User: How does a binder grip a surface where charged and greasy side chains lie side by side? My target is a transcriptional antiterminator from Hahella, possibly just one domain of it.

Target: MTSDYKPITCDRHDFLEIACLYHYDITIETIDEQRIRGQAVTTRTLADKTEWLVYKCDDSTRQIHLDRIKAITPLAPMARFQRQNIN

Starting minibinder: SEKERLKRELEEEIERVKREGLTEEVIKAVREVLQALLREVENSPDYPYYRHERALIKRGFVVLEEAKESGDPEELLRVLERIRERLNEQ

A model of the two together, with the target as the first chain:
């Protein structure tokens, strides 16, 4: 098998949708090494085909482009997943 | 269109789960609408731009089987309502 073999794994979009379904408080690690804490709200795909995570931070609704997210980590100990790479 | 028909069927099944609970007939109907939605999403010329919808529908199958075992429709309704919400945004 070559290194470009793709095993059957959970889709990274699945973890984003789980976080939004349960409104998890998460730490968002960005590709430029920032850490953002927020509550996952929803995902959006815009007409230009860009994909965004909508999250709540200090009662403000904010968005982050999925390509900017390195990983998400739910804060709750009973979360359905641990830290997951997105990019 | 097939997408609009499936949106209406999904709404009907959500209300049926709320009203009737998880009878065998309701479980079968929910499974069939999820199967049809998955086919519609995966056969779309815009796939893979429906990755989030596909992920939610696959989650729907998982929570449907969990709800069948537990008798509790709460998680199933959460997923079904999220799928509806996502489809209405398209």
């Amino acid at each position: 098998m070559t290194s470009d073999y793709k095993p059957i794994t959970c889709d990274r979009h699945d973890f984003l949708e789980i976080a939004c379904l349960y409104h998890y408080d998460i730490t968002i690690e960005t590709i430029d090494e920032q850490r953002i804490r927020g509550q996952a709200v929803t995902t959006r795909t815009l007409a230009d085909k860009t994909e965004w995570l909508v999250y709540k931070c200090d009662d403000s609704t904010r968005q982050i482009h999925l390509d900017r997210i390195k990983a998400i980590t739910p804060l709750a100990p009973m979360a359905r997943f641990q830290r997951q790479n997105i990019n | 269109s097939e997408k609009e028909r499936l949106k209406r069927e999904l709404e009907e099944e959500i209300e049926r789960v709320k009203r009737e609970g998880l009878t065998e007939e309701v479980i079968k109907a929910v499974r069939e609408v999820l199967q049809a939605l998955l086919r519609e999403v995966e056969n779309s010329p815009d796939y893979p731009y429906y990755r989030h919808e596909r992920a939610l529908i696959k989650r729907g199958f998982v929570v449907l089987e969990e709800a069948k075992e537990s008798g509790d429709p709460e998680e199933l309704l959460r997923v079904l309502e999220r799928i509806r919400e996502r489809l209405n945004e398209q």

Reply: It must cover the greasy patches without leaving buried charges unpartnered. Here the binder's third and fourth helices face a target helix and neighbouring strands. All structures and outcomes are computed, with nothing measured in a lab. Each round is compared with the reference, the best design so far.

User: Binder Arg86, on helix 4, hydrogen-bonds to target Thr43 and Thr45. Is R86Q harmful or helpful to the complex?

Reply: Harmful, by prediction, so Arg86 stays. No reliable pose emerges. Glutamine can still donate hydrogen bonds, so the lost charge or reach may be responsible.

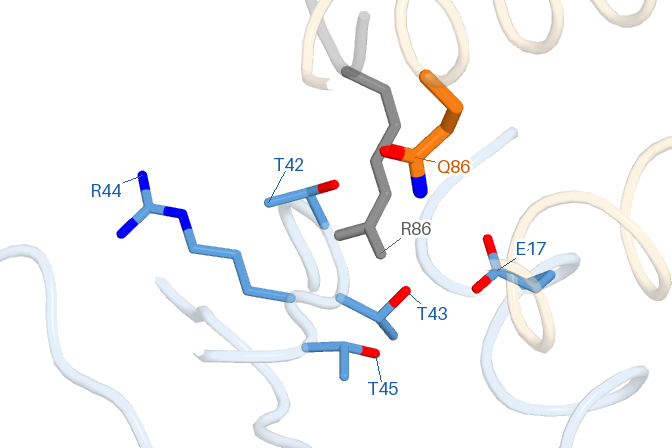
R86Q near target Glu17 and Thr42 to Thr45, with the old side chain gray, the new one orange and target residues blue, as in every close-up. Throughout, dashed lines are the polar contacts of just the one model drawn; only those that persist from model to model count as bonds in the text.

User: Binder Glu75, on helix 4, touches and hydrogen-bonds to target Tyr22. Is E75F likely to gain or lose affinity?

Reply: It is predicted to gain, and becomes the reference. Phe75 rests against target Leu21 and Tyr22, and covering these side chains plausibly repays the lost hydrogen bond. Binder Glu66 also pairs with target Arg80.

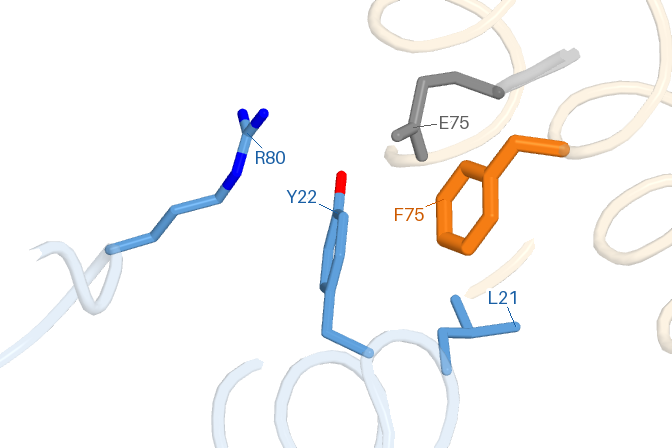
E75F with target Leu21, Tyr22 and Arg80.

User: Binder Leu56, on helix 3, lies against target Glu17 and Leu21. Does L56Y weaken or strengthen the association?

Reply: It greatly weakens the modelled association and is discarded. There is no dependable pose to inspect, but a rigid ring may not fit here.

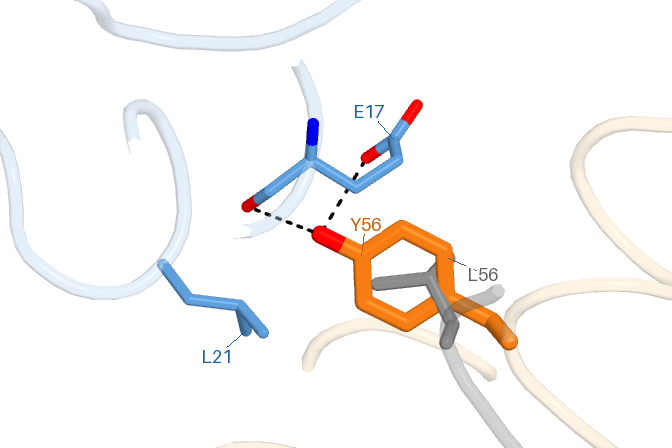
L56Y with target Glu17 and Leu21.

User: L56K/R59W replaces that leucine and binder Arg59, which touches target Ile18 and Leu21 near the like-charged Arg80. Does binding get worse or better?

Reply: Worse, the predictions say, so neither is kept. Lys56 pairs with target Glu17, and Trp59 spreads over Ile18, Leu21, Tyr22 and Arg80. However, binder Arg78 and Arg82 lose hydrogen bonds to the target backbone. Neither replacement can be blamed individually.

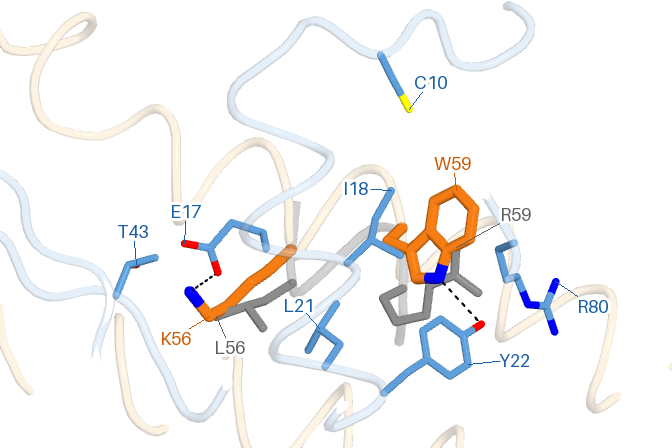
L56K/R59W with target Glu17, Ile18, Leu21, Tyr22 and Arg80, among others.

User: Binder Arg86 now hydrogen-bonds to target Thr45. How does R86K bind compared with the reference?

Reply: More tightly, as modelled, and it takes over as reference. Lys86 bonds to target Thr43, and binder Arg82 regains a salt bridge with target Glu17. Given glutamine's result, positive charge seems useful, perhaps better placed by lysine's smaller tip.

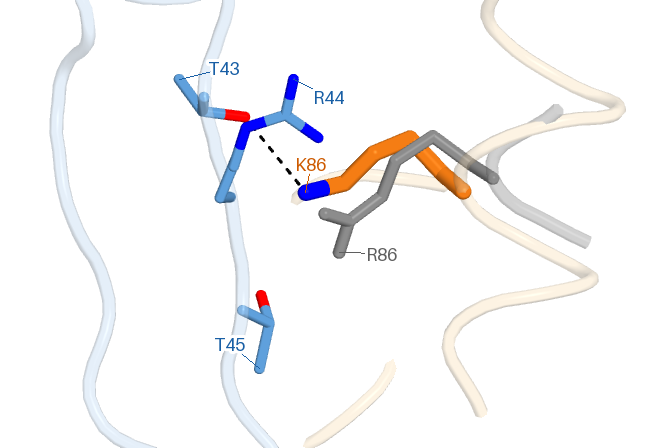
R86K with target Thr43, Arg44 and Thr45.

User: Binder Ala55, on helix 3, sits against target His13, Asp14 and Glu17. With A55L, does binding drop?

Reply: Yes, predicted binding drops steeply, with no trustworthy pose. Alanine stays, probably because the helices approach too closely for leucine.

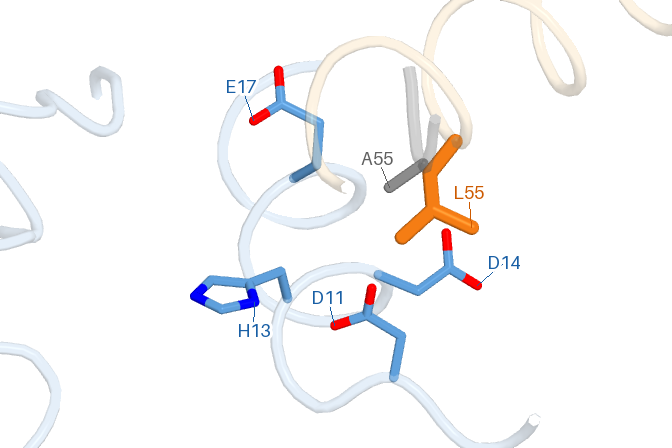
A55L with target Asp11, His13, Asp14 and Glu17.

User: Binder Leu56 still contacts target Glu17 and Leu21. Is L56H harmful or helpful?

Reply: It is predicted to be very harmful and is set aside. As with tyrosine, the complex cannot be placed reliably, suggesting that polar rings suit this spot poorly.

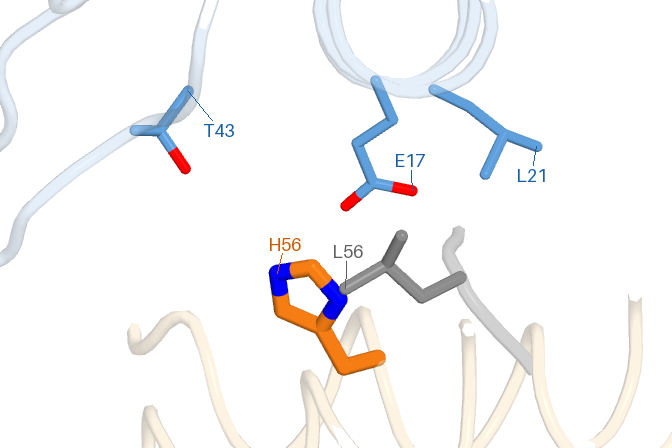
L56H with target Glu17, Leu21 and Thr43.

User: A55T replaces the binder alanine beside target His13, Asp14 and Glu17. Should affinity rise or fall?

Reply: It is expected to fall sharply, so Ala55 remains. Thr55 touches target His13 and Asp14, but binder Leu56 and Arg59 lose target Leu21. Even modest extra bulk seems to disturb the neighbouring fit.

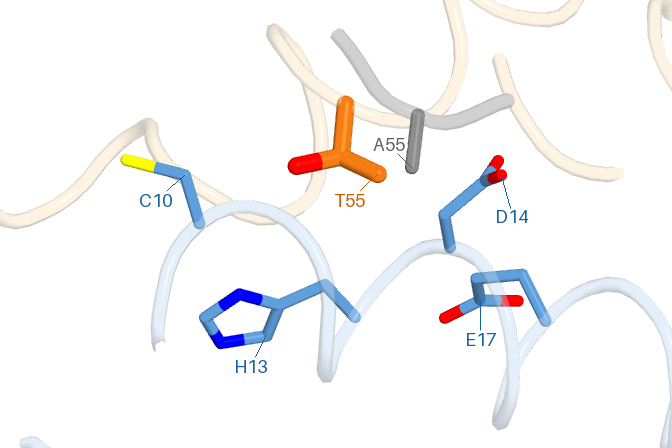
A55T with target Cys10, His13, Asp14 and Glu17.

User: Binder Arg59, on helix 3, leans on target Ile18 and Leu21. Does R59K weaken or strengthen the association?

Reply: It weakens it in the prediction, and arginine is retained. Lys59 hydrogen-bonds to target Tyr22 but leaves Ile18 and Leu21, while remaining near the positive Arg80. It probably sacrifices packing without relieving repulsion.

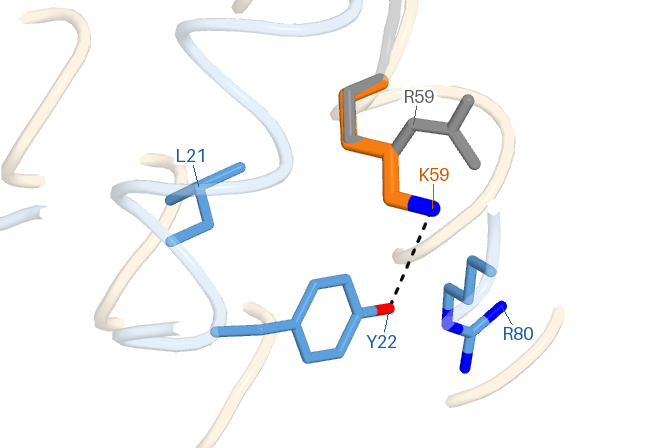
R59K with target Leu21, Tyr22 and Arg80, the old binder laid onto the new pose.

User: Binder His52, on helix 3, touches target His13 and Thr43 and hydrogen-bonds to target Glu17 and Glu51. Is binding worse or better with H52F?

Reply: Much better, by prediction, making it the reference. Phe52 nestles among target His13, Glu17, Thr43, Arg44, Glu51 and Leu66. Despite its polar rim, this pocket apparently rewards nonpolar filling more than hydrogen bonding.

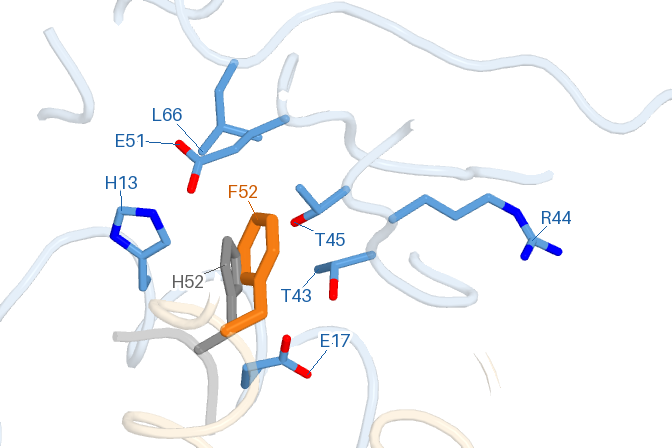
H52F with target His13, Glu17, Thr43, Arg44, Thr45, Glu51 and Leu66.

User: Binder Leu56 continues to meet target Glu17 and Leu21. How does L56I compare with the reference?

Reply: Its computed binding is weaker, so it is not adopted. Ile56 touches the same residues, while binder Arg78 loses its packing against target Leu21. The contacts offer no clear explanation.

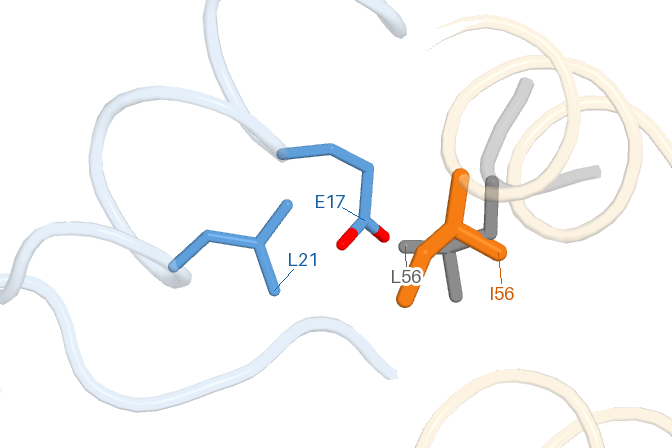
L56I with target Glu17 and Leu21.

User: L56I/F75D combines that replacement with one at binder Phe75, which covers target Leu21 and Tyr22. Does binding drop?

Reply: No, predicted binding climbs, and both enter the reference. Ile56 keeps target Glu17 but leaves Leu21. Asp75 touches target Tyr22 and forms a salt bridge with Arg80. Since L56I alone loses ground, F75D probably supplies the gain, with charge pairing outweighing the ring's packing.

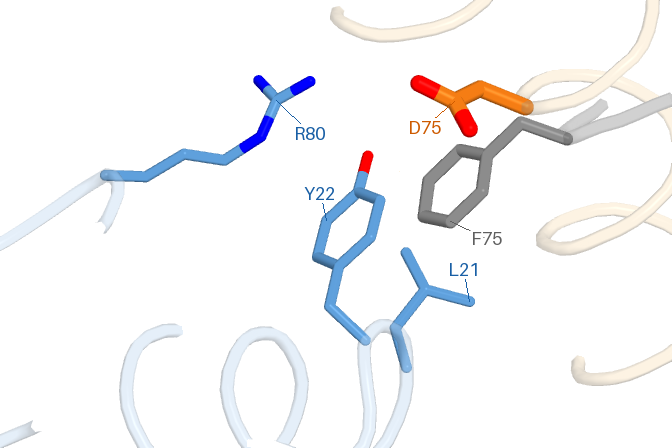
F75D with target Leu21, Tyr22 and Arg80.

User: Binder Phe52 fills its pocket, while binder Arg82, on helix 4, pairs with target Glu17 and contacts Leu21 and Thr42. Is F52T/R82V harmful or helpful?

Reply: Harmful, as computed, and the reference stands. The binder shifts: Thr52 reaches only target Thr43 and Glu51, and Val82 just grazes target Leu21. The emptier pocket and missing salt bridge could each contribute.

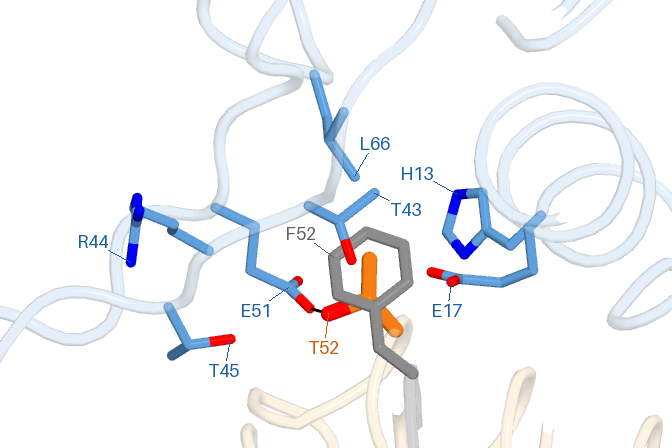
F52T with target His13, Glu17, Thr43, Arg44, Thr45, Glu51 and Leu66.

User: Binder Tyr49, on helix 3, rests on target Lys49, and binder Asp75 meets target Tyr22 and Arg80. Is Y49N/D75E likely to gain or lose affinity?

Reply: It is predicted to lose a great deal, so both are dropped. Asn49 still touches target Lys49, but Glu75 only brushes Tyr22 and no longer pairs with Arg80. The longer acid may sit badly, though losing the aromatic ring could also matter.

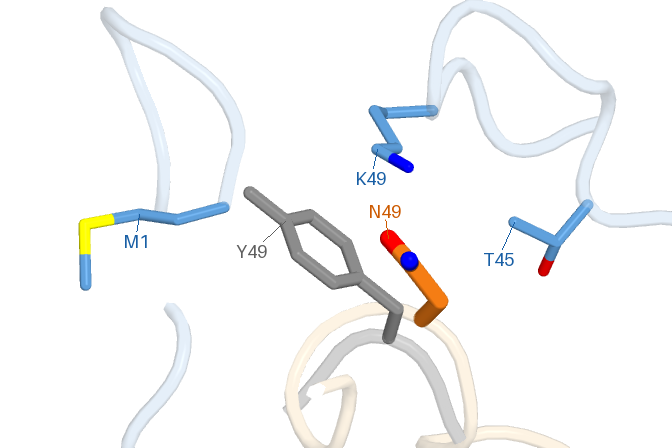
Y49N with target Met1, Thr45 and Lys49.

User: On helix 3, binder Arg51 touches target His13 and binder Arg54 touches target Cys10. Does R51E/R54E weaken or strengthen the association?

Reply: It weakens the predicted association severely, leaving no credible pose, and the arginines stay. Acids here may be repelled by target Asp11, Asp14 and Glu51, though the replacements' effects cannot be separated.

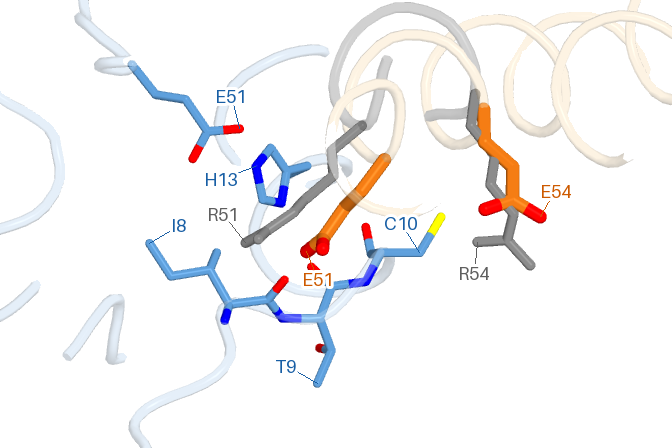
R51E/R54E with target Ile8, Thr9, Cys10, His13 and Glu51, the variant laid onto the earlier design's pose.

User: Binder Phe52 now also reaches target Leu16, alongside Leu66 and the polar rim. Does F52H make binding worse or better?

Reply: Far worse, by prediction, so phenylalanine stays. His52 hydrogen-bonds to target Glu17, Thr43 and Glu51 but misses both leucines, again suggesting that nonpolar filling matters more.

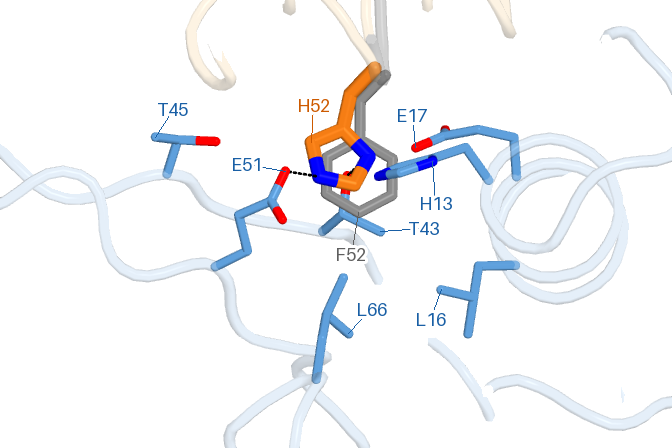
F52H with target His13, Leu16, Glu17, Thr43, Thr45, Glu51 and Leu66.

User: Which design is best overall?

Reply: The one carrying H52F/L56I/E75D/R86K. It has a confidently modelled interface and is predicted to bind far better than the start.

Final design: SEKERLKRELEEEIERVKREGLTEEVIKAVREVLQALLREVENSPDYPYYRFERAIIKRGFVVLEEAKESGDPEDLLRVLERIREKLNEQ

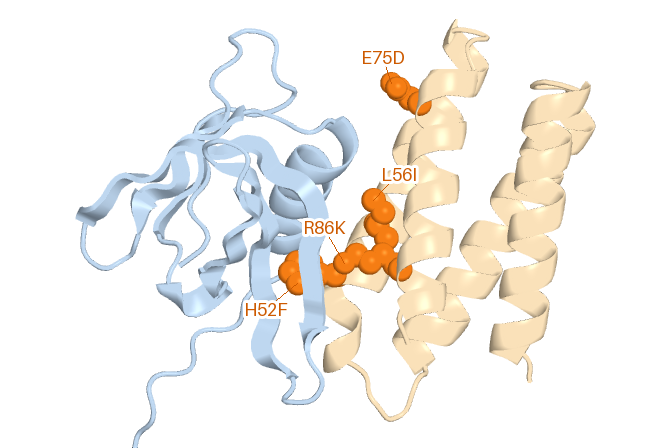
The final complex, with the target pale blue, the binder pale orange and side chains that differ from the start as orange spheres.

User: What does this target want from a binder?

Reply: Most clearly, the predictions favor phenylalanine at binder position 52, reaching target Leu16 and Leu66. They also favor alanine at 55 and an aliphatic residue at 56, where isoleucine comes out ahead only alongside Asp75.

Around this core they favor complementary charges: binder Arg59 by target Asp14 and Ile18, Asp75 by target Arg80, and Lys86 by target Glu17 and Thr43. Binder Tyr49, Arg51, Arg54 and Arg82 also look worth keeping, though each is replaced only in combination.

They disfavor polar residues at binder position 52, extra bulk at 55, polar rings at 56, lysine at 59, glutamine at 86, and acids at 51 and 54 together.